# Reviewing a nanobody against a bacterial DUF2241 protein

The target is a bacterial DUF2241 domain-containing protein, possibly a single domain of it. Its site is mostly helical, with hydrophobic side chains alongside acidic ones.

Target sequence: MPGETDLARMLATLDVVQRPGRFAFVTGEWPTLAADAAATIHEDEGPTYVVTTEQADAAGAPVDFEAAWLTLTVHSALEAVGLTAAFSAVLGEAGIPCNVLAGYHHDHLLVPADRADEAVSVLRSLAG

Starting nanobody: QVQLVESGGGLVQAGGSLRLSCAASGYDSRIIMSGWFRQAPGKEREGVAAMINSIEQELYADSVKGRFTISRDKGKNTVYLQMDSLKPEDTATYYCAALVLSSSGTASKQWGQGTQVTVSS

Predicted complex (target, then binder):
Amino acid sequence: MPGETDLARMLATLDVVQRPGRFAFVTGEWPTLAADAAATIHEDEGPTYVVTTEQADAAGAPVDFEAAWLTLTVHSALEAVGLTAAFSAVLGEAGIPCNVLAGYHHDHLLVPADRADEAVSVLRSLAG
Amino acid sequence: QVQLVESGGGLVQAGGSLRLSCAASGYDSRIIMSGWFRQAPGKEREGVAAMINSIEQELYADSVKGRFTISRDKGKNTVYLQMDSLKPEDTATYYCAALVLSSSGTASKQWGQGTQVTVSS
Repeated sequence: MPGETDLARMLATLDVVQRPGRFAFVTGEWPTLAADAAATIHEDEGPTYVVTTEQADAAGAPVDFEAAWLTLTVHSALEAVGLTAAFSAVLGEAGIPCNVLAGYHHDHLLVPADRADEAVSVLRSLAG
Repeated sequence: QVQLVESGGGLVQAGGSLRLSCAASGYDSRIIMSGWFRQAPGKEREGVAAMINSIEQELYADSVKGRFTISRDKGKNTVYLQMDSLKPEDTATYYCAALVLSSSGTASKQWGQGTQVTVSS
């Protein structure tokens, strides 16, 4: 579906879905992680993989930060500046750190795993 | 708790302008996002404009882009909606809304009473 740019439709359809499991950001040469990573970023220092904590543990990759993966159900509009910034700003004001992944179809927010319920509550209060 | 009071509604001819105001009062709460919604008879309430207060970013419904402007006066805890080039289709009850963060970290949406805007052809 095309990305949503209209505030009225975005607010009317806004919801958030939590992906099952806990996630970690790892870096380095982890061949078994590269194939199954939920996200990969190629950086000058080497790749970053976003994987489940189970995948990281199985590979022996260190986990410094355990995250919950929240997906915004509205479709991403890569040109539509603002909604992801709004979500990040709102979570930041609530004291909840947030890592944003902009997908082709949806935006995703990775928050501390132990703050997931709070984050979902805050994001859903934007709807309507 | 935050209280929102709207003003500035009324009857205006097509092509005219109105400026809505929403004054906020309350203690021990922080407004992190402000917005305007509207509801025409028989229709669902829809978002019109919003502002993320900390970064002052403005968001608009496509139907009002270029005609409506949201702004904020930090010193008066007041949010405005400047409505220019009004059309009969803009006729609705307009509601101010605020996303409020309590000192305990709980977020909730607060609503004003609504103000009527009627645009005659």

Numbering is sequential along each chain. The nanobody's CDR1 meets target V90 and E93, CDR2 covers target L7, L83 and A86, and CDR3 reaches the target's C-terminal stretch. Every structure here, like every gain, loss or tie, is a computational estimate rather than a measurement. Each variant is built on and compared with the baseline, the best design so far.

## Variant 1: R30W and L99E

Binder R30 forms a salt bridge with target E93 and hydrogen-bonds to its backbone, while binder L99 rests against target S125 and L126. Predicted affinity falls, and no reliable pose emerges. Losing the charge pair or burying an acid could each be responsible.

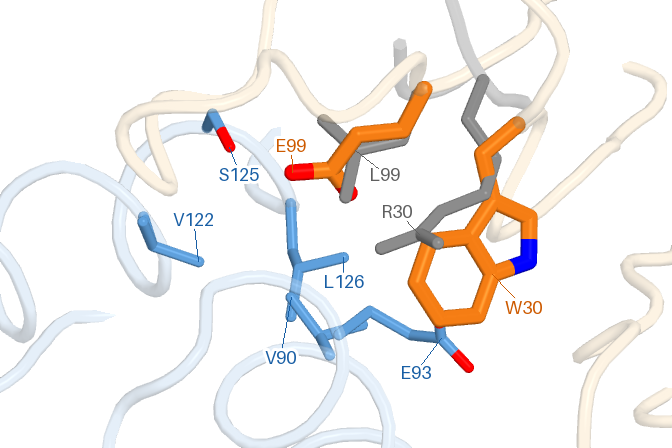
R30W and L99E near target V90, E93, V122, S125 and L126, with old side chains gray, new ones orange and target residues blue. Throughout, dashed lines are the polar contacts of just the one model drawn; the description keeps to bonds found in a majority of the models.

## Variant 2: Q57E and L59I

In CDR2, Q57 grazes target V81 and G82, and L59 lies against target L7 and L83. The pair comes out behind in the prediction. Its placement is uncertain, so contacts cannot explain the loss.

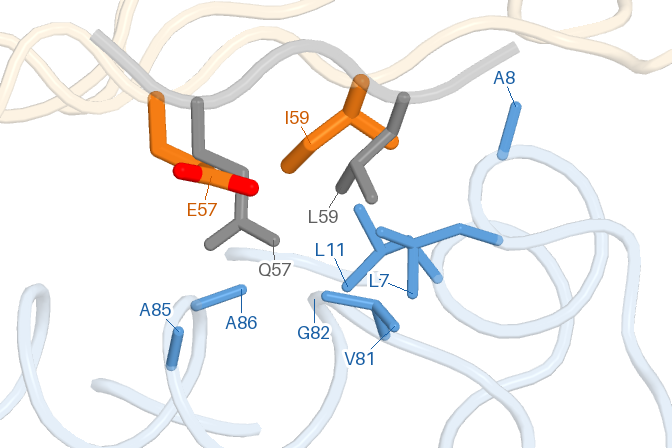
Q57E and L59I near target L7, V81, G82 and A86.

## Variant 3: I32L and L101F

CDR1's I32 touches target V90 and E93, and CDR3's L101 touches target E93 and A94. This variant is predicted to bind more tightly and becomes the baseline. L32 adds target A94 and V122, while F101 meets target A94, E118 and V122. The larger ring plausibly bridges the two helices better.

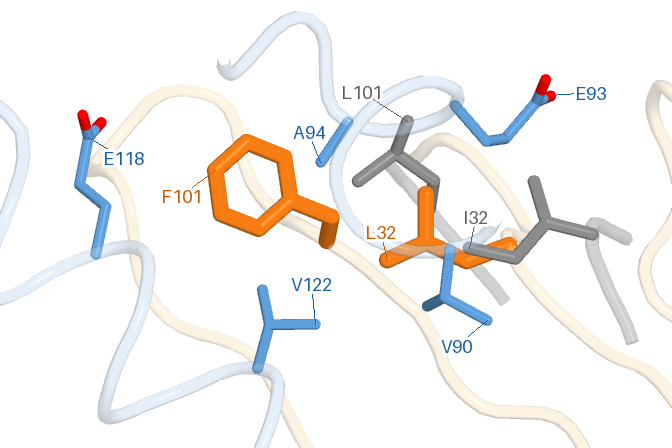
I32L and L101F with target V90, E93, A94, E118 and V122.

## Variant 4: I52N

CDR2's I52 sits on target A86, A89 and V90. Predicted affinity falls sharply, leaving no dependable pose. This nonpolar patch probably offers an amide little in exchange for the water it must shed.

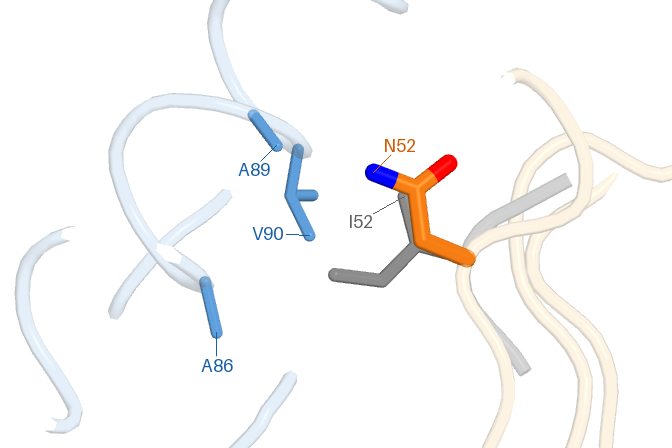
I52N with target A86, A89 and V90.

## Variant 5: L99M

CDR3's L99 leans on target S125 and L126. Methionine is expected to hurt. It also reaches target V90, but binder I52 loses that residue and binder A50 loses target L7, suggesting that the longer chain disturbs the wider fit.

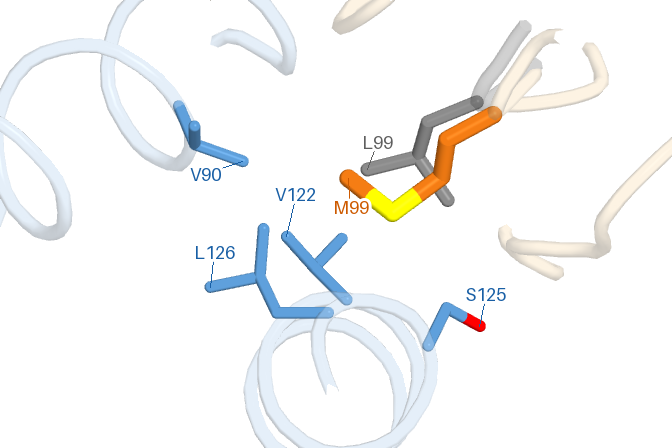
L99M with target V90, V122, S125 and L126.

## Variant 6: L59I

In this baseline, binder L59 contacts target L7 and M10. The isomer makes a poorer predicted binder. I59 meets target L7 and A8, while binder F37, A50 and I52 lose hydrophobic contacts. Branching nearer the backbone may fit this surface badly.

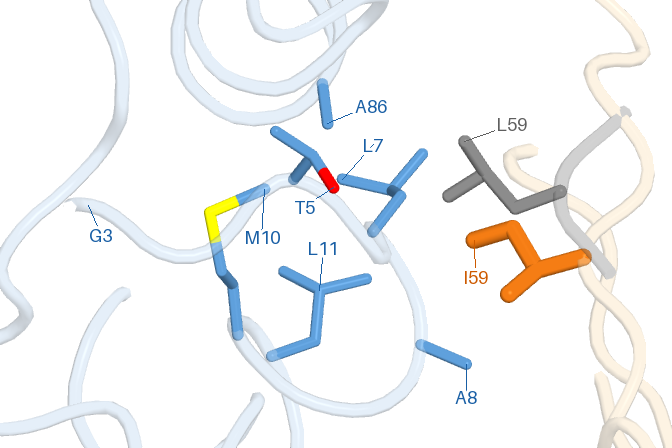
L59I with target L7, A8, M10 and L11.

## Variant 7: G105Q

CDR3's G105 only skims target E118 and S121. The variant is predicted to bind more weakly. Q105 settles against target E118, but binder L32, M33 and I52 give up contacts, perhaps because accommodating a side chain shifts the nanobody.

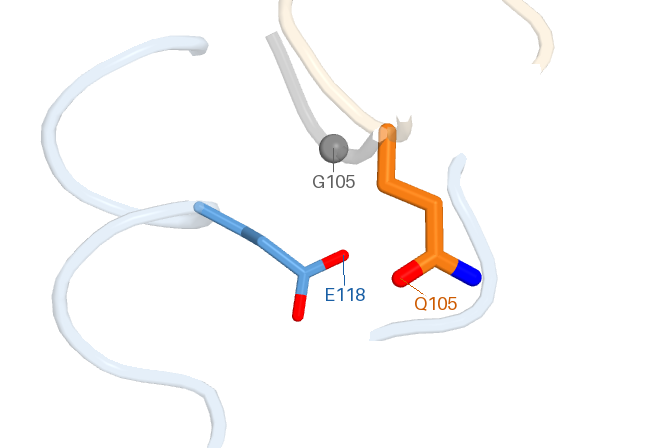
G105Q with target E118.

## Variant 8: K109R

CDR3's K109 hydrogen-bonds to the backbone of target L126 and A127. With arginine, predicted affinity falls. The bonds move to target S125 and L126, and binder F37, A50 and I52 lose packing. Charge is preserved, so geometry seems to matter.

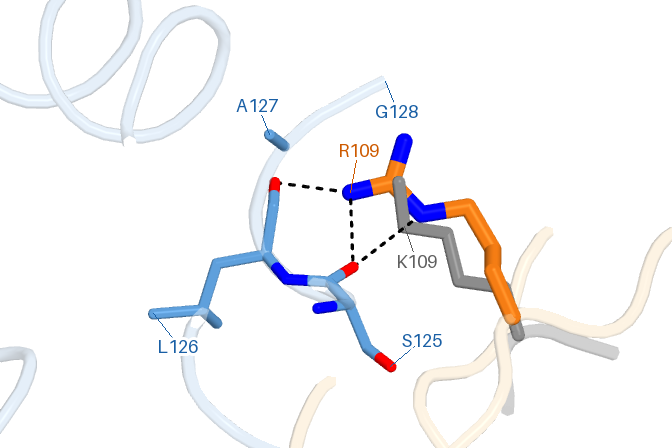
K109R with target S125, L126, A127 and G128.

## Variant 9: L32I

This reversion replaces binder L32, which touches target V90, E93, A94 and V122. Predicted binding is essentially unchanged, and the baseline keeps leucine. I32 retains all those partners but V90. The tie suggests that L101F supplies most of variant 3's gain.

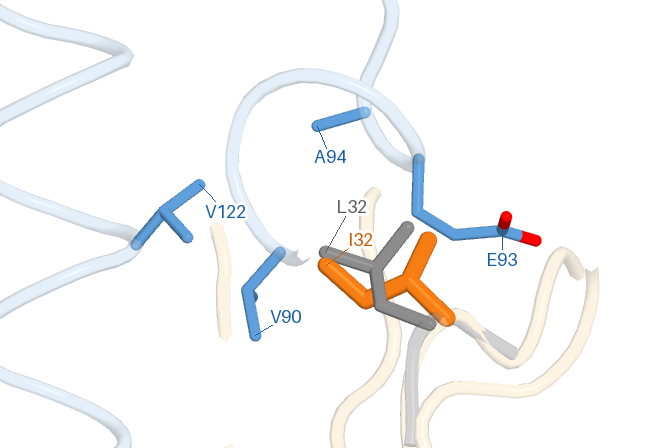
L32I with target V90, E93, A94 and V122.

## Variant 10: S54Y and K109L

CDR2's S54 hydrogen-bonds to target E93, and binder K109 to the target's C-terminal backbone. The variant comes out far behind in the prediction, without a trustworthy pose. Leucine cannot replace lysine's hydrogen bonds, though the bulky tyrosine may share the blame.

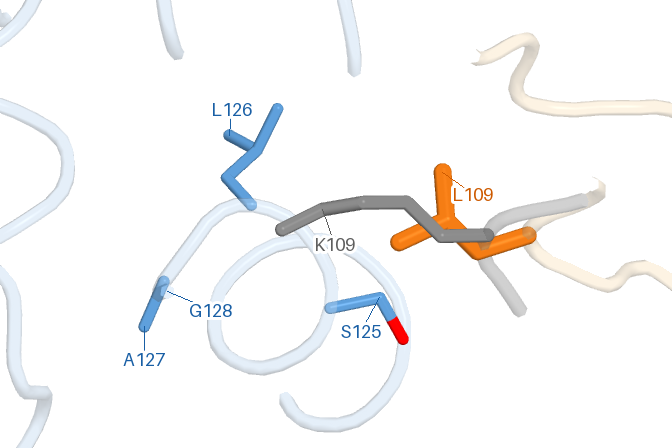
K109L with target S125, L126, A127 and G128.

## Variant 11: S108Y and K109Q

In CDR3, S108 brushes target S125, beside K109's bonds to target L126 and A127. These changes are expected to hurt badly, and the binding arrangement is unresolved. Glutamine's shorter reach and missing charge could matter, as could crowding by tyrosine.

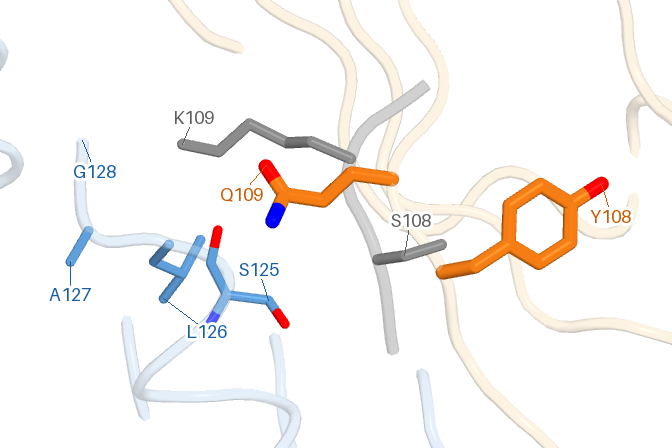
S108Y and K109Q with target S125, L126, A127 and G128.

## Variant 12: A50I

CDR2's A50 offers just a methyl group to target L7. Predicted affinity rises, and I50 joins the baseline. It still contacts L7, while binder L59 regains target L83 and binder D62 regains a backbone hydrogen bond to target D6. The larger side chain likely fills spare room.

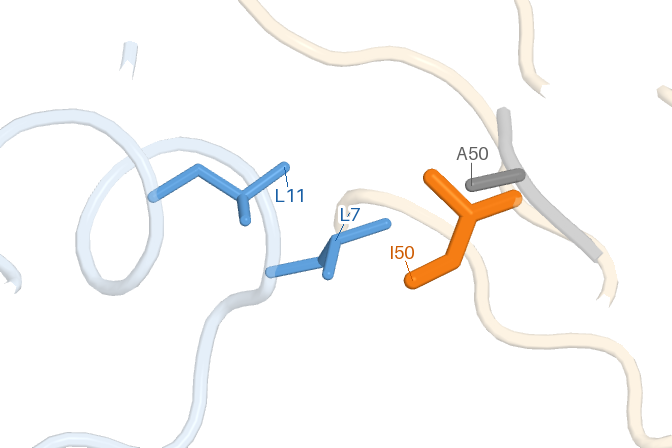
A50I with target L7 and L11.

## Variant 13: L99H and S108Y

Binder L99 presses against target S125 and L126, while binder S108 makes only glancing contact with S125. The result is a much poorer predicted binder that cannot be placed reliably. A polar ring may suit L126 poorly, but the tyrosine's effect cannot be separated.

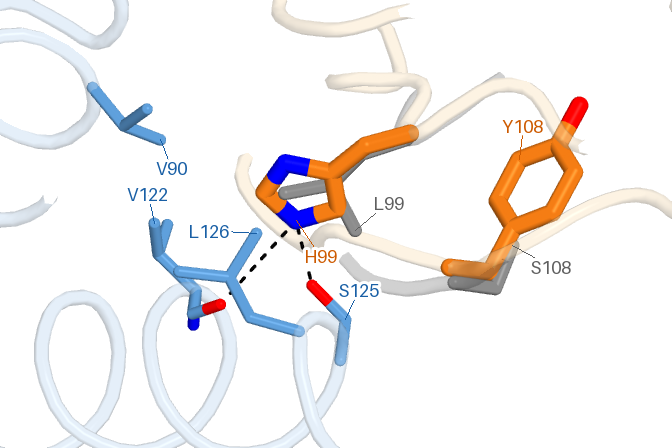
L99H and S108Y with target V90, V122, S125 and L126.

## Variant 14: L59V and A107T

Binder L59 covers target L7 and L83. CDR3's A107 nestles against target S121 and V122, with backbone hydrogen bonds to target S121 and S125. Predicted affinity falls steeply, and no convincing pose remains. Valine may be too short, or threonine too large for such a close approach.

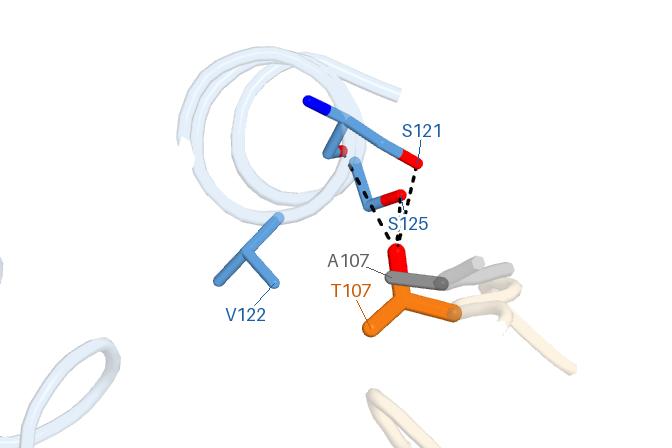
A107T with target S121, V122 and S125.

## Variant 15: S54G and I55T

In CDR2, S54 touches and hydrogen-bonds to target E93, and I55 scarcely reaches target A89. The pair comes out ahead in the prediction, and both are carried forward. G54 and T55 only graze those respective partners, while binder N53 now rests against E93. Glycine may let the loop settle, or threonine may better suit an exposed position; neither is tested alone.

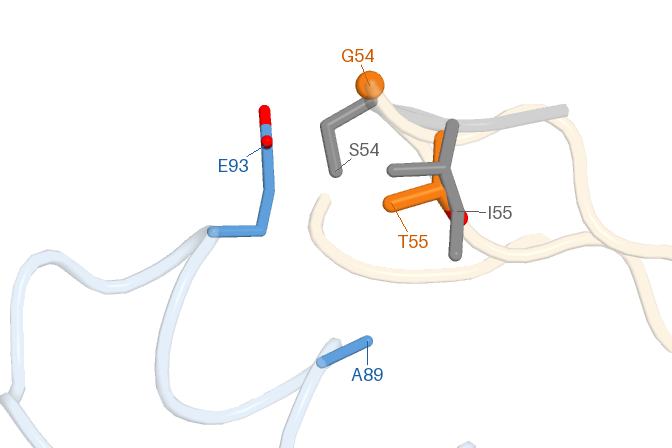
S54G and I55T with target A89 and E93.

## Variant 16: L59P and L99I

Binder L59 spans target L7, L83 and A86, and binder L99 meets target S125 and L126. The variant is predicted to bind far more weakly. P59 hardly reaches target E4 and L7, I99 keeps only S125, and binder I52 loses target A89 and V90. Reduced hydrophobic burial is the likely cause, possibly compounded by proline distorting the backbone.

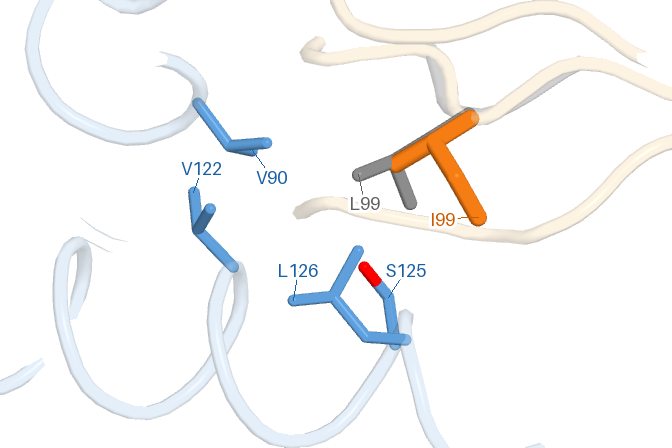
L99I with target V90, V122, S125 and L126.

## The design with I32L, A50I, S54G, I55T and L101F

Variant 15 is the best overall, finishing far ahead of the starting nanobody in the prediction, with a confidently modelled interface.

Final sequence: QVQLVESGGGLVQAGGSLRLSCAASGYDSRILMSGWFRQAPGKEREGVAIMINGTEQELYADSVKGRFTISRDKGKNTVYLQMDSLKPEDTATYYCAALVFSSSGTASKQWGQGTQVTVSS

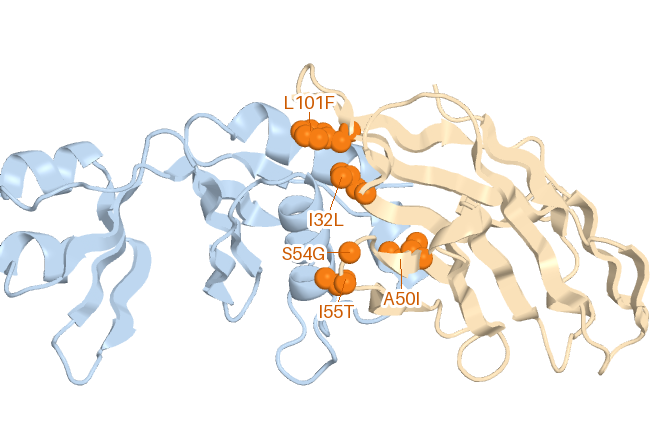
The final complex, with the target pale blue, the binder pale orange and side chains changed from the start as orange spheres.

## What this target wants

The predictions favor closely fitted hydrophobic side chains. In CDR2, that means I50 against target L7, I52 on target A86, A89 and V90, and L59 across target L7, L83 and A86. In CDR3, it means L99 against target L126 and an aromatic F101 between target A94 and V122. Binder position 32 accepts leucine or isoleucine.

The favored design also keeps binder R30 paired with target E93, binder A107 close to target S121 and S125, and binder K109 bonded to the target's C-terminal backbone, although R30 and A107 are never changed alone. Glycine and threonine at binder positions 54 and 55 are favored together.

The predictions argue against polar replacements in the hydrophobic patches, most clearly at binder position 52, and against glutamine at 105. Tyrosine at 54 or 108 is suspect, but appears only in paired changes. Even the conservative L59I, L99M and K109R lower predicted affinity, so these positions appear to need a particular shape as well as the matching chemistry.